# Fitting a nanobody around a target tryptophan

A tryptophan on a helix of the target, a DUF7674 family protein from Burkholderiales, offers a broad ring for a nanobody to lean against. All structures and binding outcomes here come from computation, and none has been measured.

Target: MTQAVQDIQFRATRAGAASVRGAALPLPSDFALFSEAPAPVLHQPQEVMALLAQACPSFAPEWLEHQRAHGHTLLYIAASAFAHHLLSLCKAGDASCFEAVAACLERAFRDGSQAVREFATIGVLEGVQNVWSSDGADADHFRRHLGSEGQRWWQSLTDFWSGKVPYVGYAA

Starting nanobody: QVQLVETGGGLVQPGGSLRLSCTASGFTFSDFAMTWYRQAPGKQRELVAVIKGNSSGTNYTDSVRGRFTISRDNTKNMVYLQMNSLKPEDTAVYYCNVRGDSSWGQGTQVTVSS

Predicted complex (target, then binder):
């Protein structure tokens, strides 16, 4: 049985992130900490999944089933399911939603809270990298549709997993 | 339901070794990177090591790099942390987790003491 930890998991403040929170804060984690805009447009990770389902209507039934079964929990599993769905579309030669999906991710990167940006990166982008590589598929078929923020976060993931940087979003 | 169970902790002397294990269930294990975290008394939980779903990439916090090795067996839904050259500073409860997830198990205690 998984037991919830009382103190919510604070991610450590990383060197090189916008460190407006001060020096005595939690230890580093594997994702950059950002100063949020005073009123971010996207607050919660499930909003990212809702936008992706709108951009990719063939996924919408699967997202509705996830919400029925799990509500707003297990969102990284929902993101993995979305990565599998994109893979199936790619194999069928149907990239028609890929630019709209990429635009939703750009919005999440520019206008999202810390939690939204983290989920868009580690949940959605990394999910595509993991799912597609395990299948032997070339994730570049999706990556090339990403806007400038999406490309930057995609590269940061690649650099993290090759050991070039200590956390995702590191600015040397 | 997602379940993660850590085992293999114990009391060891400085310079000793331990191997931690984590059994995972309730999700497609190979789709996800797995993470070891630790929490020392009176401190915040910190990243120790991460491993990619297909084992093709790893990363470590600097304080354990070269001493600890993360690995996984996707046929058994297991992730491991081999801890060598243990120091008193490594004393903590160690937790495995699905990367990005906020749910935590009970962890396994590692105590490095003479």
């Amino acid at each position: 049985m998984t037991q919830a930890v009382q103190d919510i998991q604070f991610r450590a403040t990383r060197a090189g992130a916008a460190s407006v929170r001060g020096a005595a804060l939690p230890l580093p984690s594997d994702f950059a900490l950002f100063s949020e805009a005073p009123a971010p447009v996207l607050h919660q990770p499930q909003e990212v999944m809702a936008l992706l389902a709108q951009a990719c209507p063939s996924f919408a039934p699967e997202w509705l089933e996830h919400q029925r079964a799990h509500g707003h929990t297990l969102l990284y599993i929902a993101a993995s399911a979305f990565a599998h769905h994109l893979l199936s579309l790619c194999k069928a030669g149907d990239a028609s939603c890929f630019e709209a999906v990429a635009a939703c991710l750009e919005r999440a990167f520019r206008d999202g809270s810390q939690a939204v940006r983290e989920f868009a990166t580690i949940g959605v982008l990394e999910g595509v990298q993991n799912v597609w590589s395990s299948d032997g598929a070339d994730a570049d078929h999706f990556r090339r549709h990403l806007g400038s923020e999406g490309q930057r976060w995609w590269q940061s993931l690649t650099d993290f997993w090759s050991g070039k940087v200590p956390y995702v979003g590191y600015a040397a | 339901q997602v379940q993660l169970v850590e085992t293999g902790g114990g009391l060891v002397q400085p310079g000793g070794s331990l191997r931690l294990s984590c059994t995972a269930s309730g999700f497609t294990f190979s789709d996800f990177a797995m993470t070891w975290y630790r929490q020392a008394p009176g401190k915040q939980r910190e990243l120790v090591a991460v491993i990619k779903g297909n084992s093709s990439g790893t990363n470590y916090t600097d304080s354990v790099r070269g001493r600890f090795t993360i690995s996984r067996d996707n046929t058994k839904n297991m992730v491991y942390l081999q801890m060598n050259s243990l120091k008193p500073e490594d004393t903590a409860v160690y937790y495995c987790n699905v990367r990005g997830d906020s749910s935590w198990g009970q962890g396994t205690q590692v105590t490095v003491s003479s």

Numbering is sequential along each chain, without an antibody scheme. The tryptophan is Trp161, initially flanked by binder Ala33, Val50, Lys52 and Arg99 from the three binding loops, CDR1 to CDR3. Each mutant is built on the running best and compared with it.

## 1. G57K and G100D

Binder Gly57 in CDR2 grazes target Trp161, and Gly100 in CDR3 grazes target Tyr76. The mutant is predicted to bind worse and is dropped. Lys57 meets Trp161 and Asp100 meets target Leu74, but the nanobody shifts and its Arg99 stops packing against target Glu126 and Trp161, probably the greater loss.

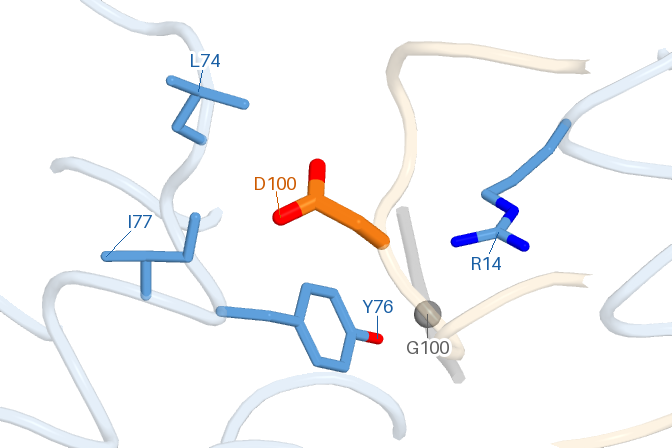
G100D is shown with the old residue in gray, the new in orange, and target Arg14, Leu74, Tyr76 and Ile77 in blue. Throughout, dashed lines are the polar contacts of just the one model drawn; a bond that most other predictions lack is treated as absent in the text.

## 2. A33G and S102N

Binder Ala33 in CDR1 rests on target Trp161, while Ser102 in CDR3 has no lasting partner. These replacements are predicted to stabilize the complex and enter the running best. Gly33 only brushes target Asn130, and Asn102 remains free. The pose adjusts, but the contacts do not explain the gain.

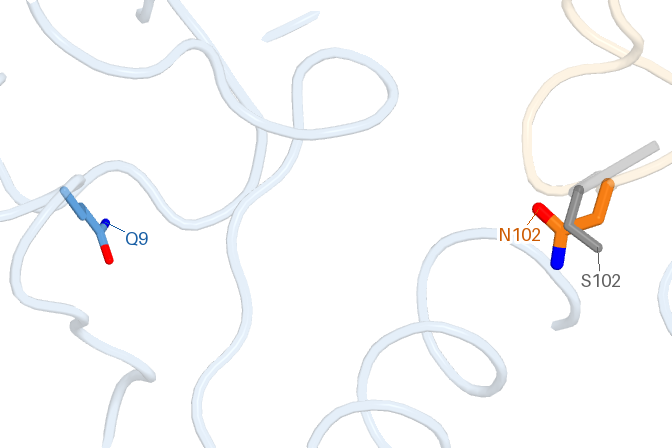
S102N is shown with target Gln9.

## 3. N59P and G100V

Binder Asn59 in CDR2 lies against target Phe160, and the Gly100 backbone now hydrogen-bonds to target Asp30. The result is inferior by the score. Pro59 touches target Phe160 and Trp161, and Val100 reaches target Ile77. The added nonpolar contact may not repay the loss of the backbone bond and of binder Arg99's salt bridge to target Glu126.

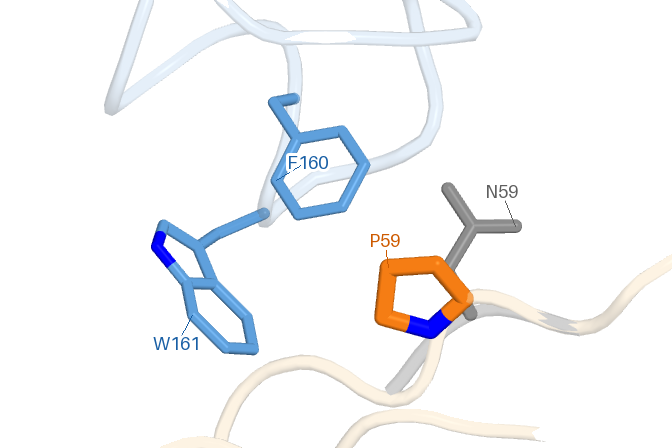
N59P is shown with target Phe160 and Trp161, the old binder superimposed on the new pose.

## 4. G57N and R99S

Binder Gly57 skims target Trp161. Arg99 in CDR3 pairs with target Glu126, lies against Ile122 and Trp161, and hydrogen-bonds to the Asp30 backbone. The mutant is predicted to bind far worse. No reliable pose emerges, so the reason is uncertain, though serine lacks both arginine's reach and its charge.

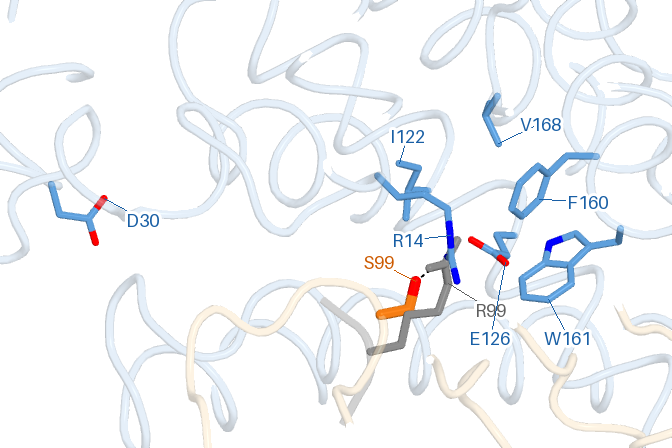
R99S is shown with target residues including Asp30, Ile122, Glu126 and Trp161.

## 5. D31Y and R99L

Binder Asp31 in CDR1 hydrogen-bonds to target Ser80 and His84, while Arg99 bridges to target Glu126. The pair is predicted to destabilize the complex greatly. Tyr31 touches target His84, Val131 and Ser134 without those two bonds, and Leu99 retains only target Ile122. Bulk seems a poor substitute for matched polar groups.

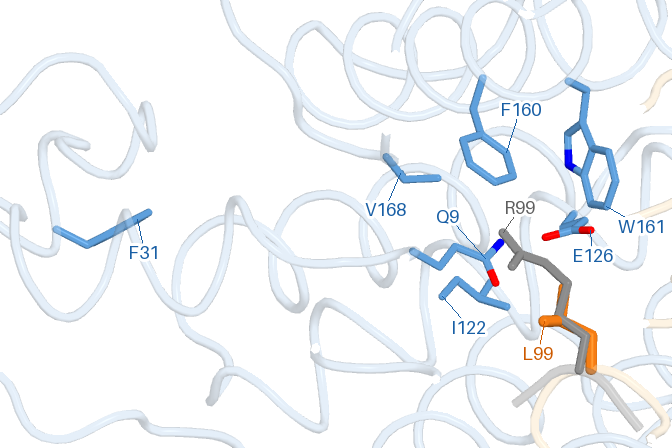
R99L is shown with target residues including Ile122, Glu126 and Trp161.

## 6. K52R and R99K

Binder Lys52 in CDR2 leans on target Trp161, as does Arg99 with its salt bridge. Predicted binding is far worse. Arg52 gains hydrogen bonds to target Gln129 and Asn130, but Lys99 leaves target Glu126 and Trp161 for Gln9 and Tyr76. Charge alone may be insufficient at position 99, since lysine lacks arginine's flat, forked tip.

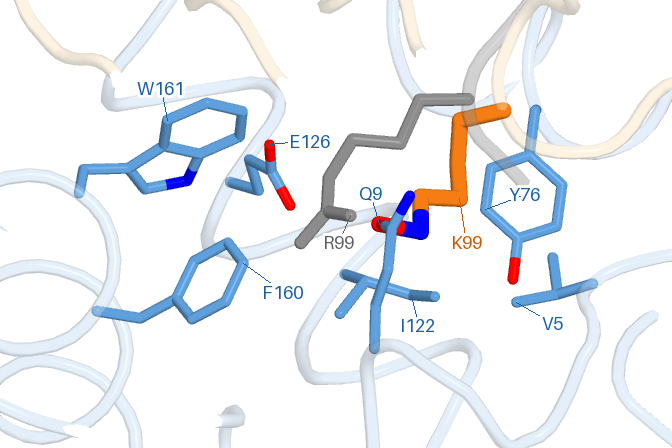
R99K is shown with target residues including Gln9, Tyr76, Ile122 and Glu126.

## 7. S56D and G57D

In CDR2, binder Ser56 has no steady partner and Gly57 scarcely reaches target Trp161. This mutant is superior by the score and becomes the running best. Asp56 stays free, while Asp57 settles against Trp161. Binder Lys52 and Asn54 gain hydrogen bonds to target Asn130, though Asn54 loses one to target Ser133. The gain may come from reseating the loop.

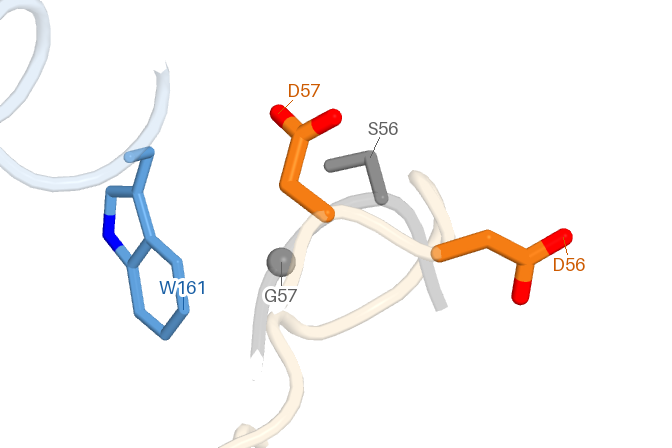
S56D and G57D are shown with target Trp161.

## 8. D31P and G53S

Binder Asp31 bonds to target Ser80 and His84 and, through its backbone, to Asn130, which Gly53 in CDR2 grazes. The replacements are predicted to destabilize the complex severely. Both new residues make only glancing contact, and binder Phe27 leaves target Ile77. Proline cannot supply aspartate's side-chain bonds, which probably loosens CDR1.

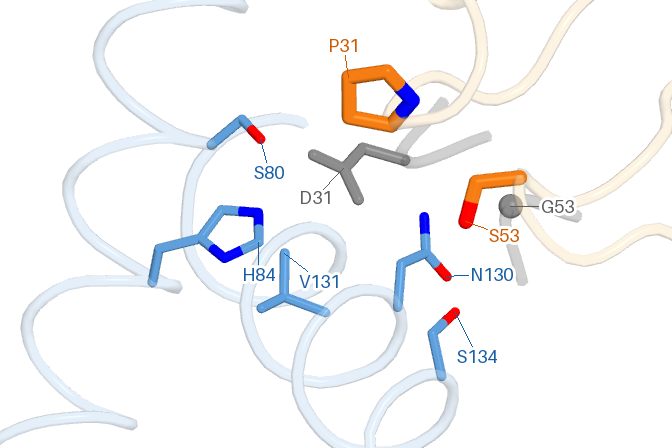
D31P and G53S are shown with target Ser80, His84, Asn130, Val131 and Ser134.

## 9. N54K and N59F

Binder Asn54 and Asn59 hydrogen-bond to the target backbone at Asn130 and Phe160, respectively. By the score, the mutant is far inferior. Lys54 touches target Ser134, and Phe59 touches target Phe160 and Pro166, but both bonds disappear. Small amides appear to suit this exposed backbone better.

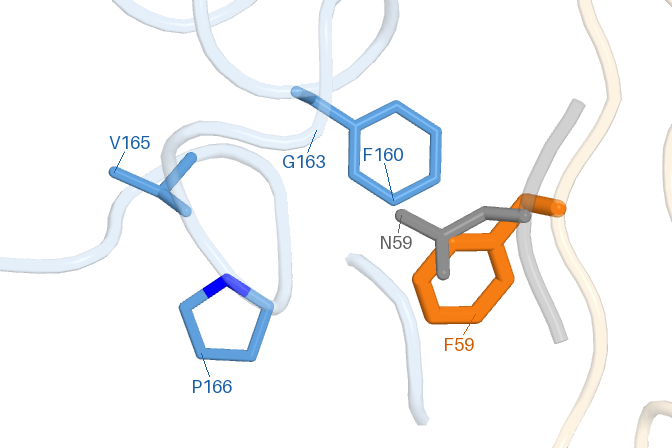
N59F is shown with target Phe160, Gly163, Val165 and Pro166.

## 10. F32L and G53A

Binder Phe32 in CDR1 nestles against target Tyr76, Ile77 and Ser80, and Gly53 brushes target Asn130. The mutant is predicted to bind worse. Leu32 hardly reaches that patch, while Ala53 presses on Asn130 and binder Asp31 loses its bonds to Ser80 and Asn130. Either the missing ring or the added methyl could be responsible.

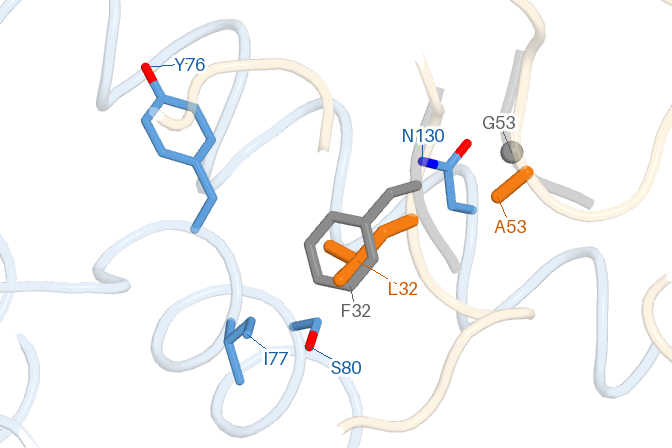
F32L and G53A are shown with target Tyr76, Ile77, Ser80 and Asn130.

## 11. K52F and N102L

Binder Lys52 hydrogen-bonds to target Gln129 and Asn130 beside Trp161, whereas Asn102 has no regular contact. Together the replacements are predicted to destabilize the complex. Leu102 stays free, and Phe52 touches the same three residues without hydrogen bonding, suggesting that lysine's polar tip matters.

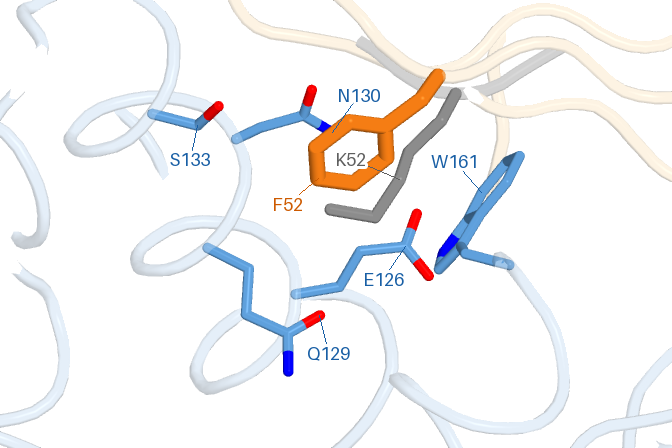
K52F is shown with target residues including Gln129, Asn130 and Trp161.

## 12. D31Q and I51H

Binder Asp31 engages target Ser80, His84, Asn130 and Val131, while Ile51 in CDR2 skims target Trp161. The mutant is predicted to bind much worse. His51 still only skims the ring. Gln31 keeps just the Ser80 and His84 bonds, and binder Lys52 loses its hydrogen bonds. Aspartate's length or charge may matter, or histidine may disturb CDR2.

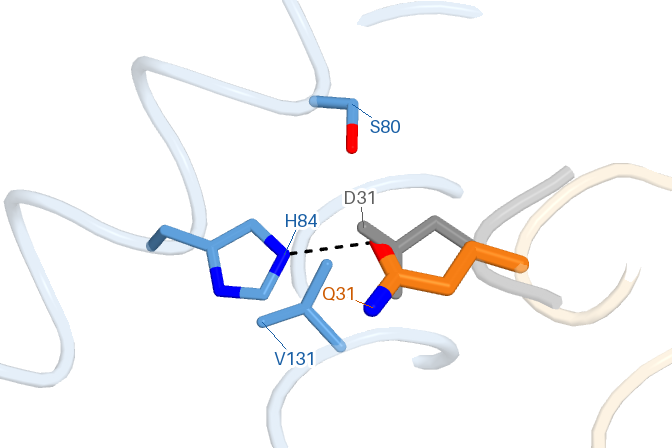
D31Q is shown with target Ser80, His84 and Val131.

## 13. D57S and R99S

Binder Asp57 rests on target Trp161, and Arg99 now forms salt bridges with target Asp30 and Glu126. The outcome is far inferior by the score. As in mutant 4, the nanobody cannot be placed reliably, which casts suspicion on their shared R99S.

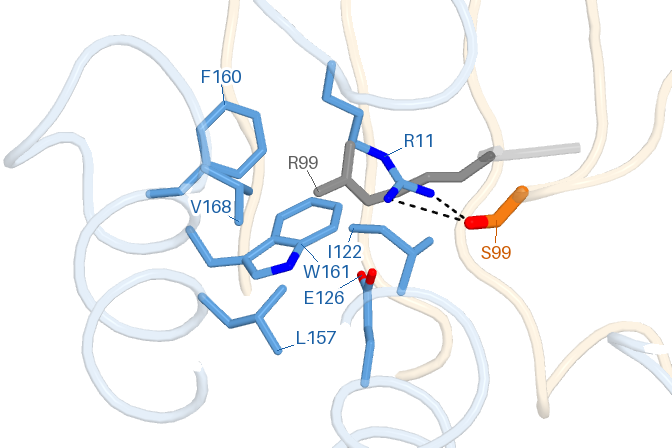
R99S is shown with target residues including Ile122, Glu126, Phe160 and Trp161.

## 14. F27W and D31T

In CDR1, binder Phe27 contacts target Ile77, and Asp31 bonds to target Ser80, His84 and Asn130. A large destabilization of the complex is predicted. Trp27 preserves the Ile77 contact, but Thr31 merely grazes Ser80, making aspartate's lost bonds the likelier cause.

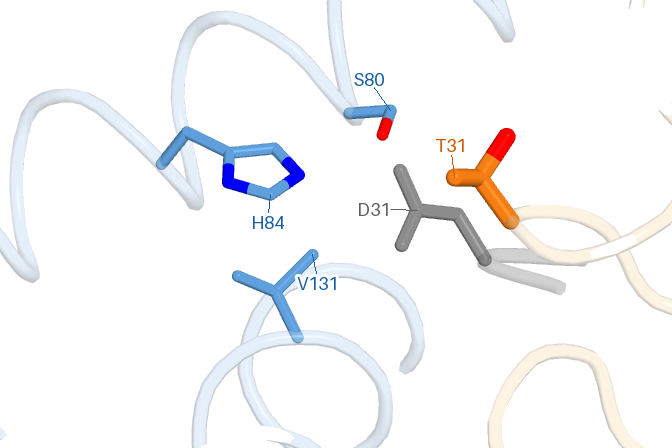
D31T is shown with target Ser80, His84 and Val131.

## 15. G53L and N102I

Binder Gly53 lightly touches target Asn130, and Asn102 has no stable partner. The mutant is predicted to bind far worse. Ile102 remains free, while Leu53 meets Asn130 and binder Thr35 and Tyr37 lose their bonds to target Asp30. Bulk at position 53 may push the nanobody out of place.

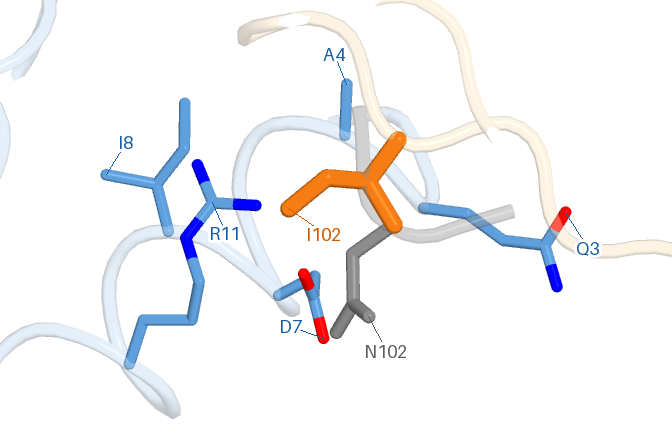
N102I is shown with target Gln3, Ala4, Asp7, Ile8 and Arg11.

## 16. F32I and R99P

Binder Phe32 covers target Tyr76, Ile77 and Ser80, while Arg99 links target Asp30 and Glu126. This pair is greatly inferior by the score. The nanobody adopts a different pose, with Ile32 touching only Ile77 and Pro99 only Tyr76. Removing both the ring and the salt bridges probably undermines the earlier arrangement.

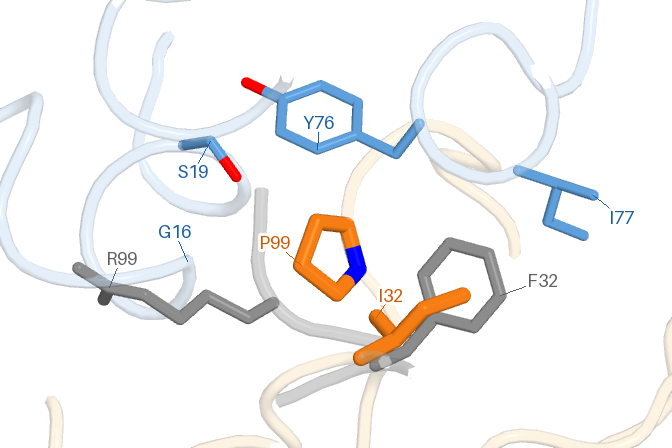
R99P and F32I are shown with target Gly16, Ser19, Tyr76 and Ile77, the old binder superimposed on the new pose.

## What the target wants

The overall best is mutant 7, carrying A33G, S56D, G57D and S102N. It is predicted to bind far better than the start, with a confidently modelled interface. Its replacements arrived in pairs, so none earns individual credit.

Final nanobody: QVQLVETGGGLVQPGGSLRLSCTASGFTFSDFGMTWYRQAPGKQRELVAVIKGNSDDTNYTDSVRGRFTISRDNTKNMVYLQMNSLKPEDTAVYYCNVRGDNSWGQGTQVTVSS

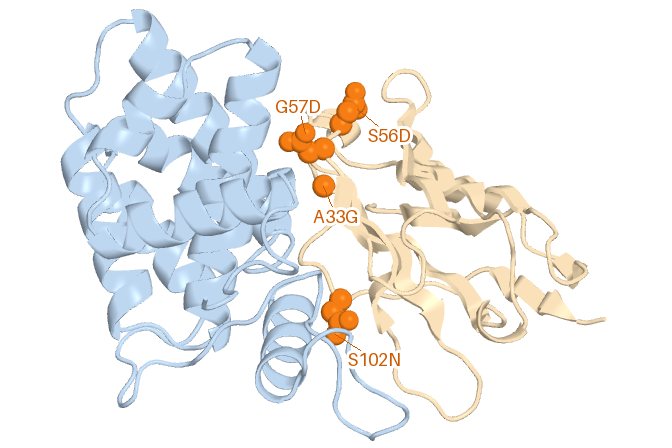
The final complex shows the target in pale blue and the binder in pale orange, with side chains that differ from the start as orange spheres.

The predictions favor an arginine at binder position 99, joining target Asp30 and Glu126 beside Trp161. In CDR1 they favor a short, acidic Asp31 facing target Ser80 and His84, and an aromatic Phe32 over target Tyr76 and Ile77. Binder Thr35, Tyr37 and Leu47 hold the target loop around Asp30, though they were never varied.

In CDR2, the favored arrangement sets binder Val50, Lys52 and Asp57 against target Trp161, with Lys52, Asn54 and Asn59 supplying hydrogen bonds. Within the limits of paired replacements, the predictions argue against enlarging binder Gly53 or Gly100, replacing its Asp31 or Arg99 even conservatively, and trading polar bonds for nonpolar bulk.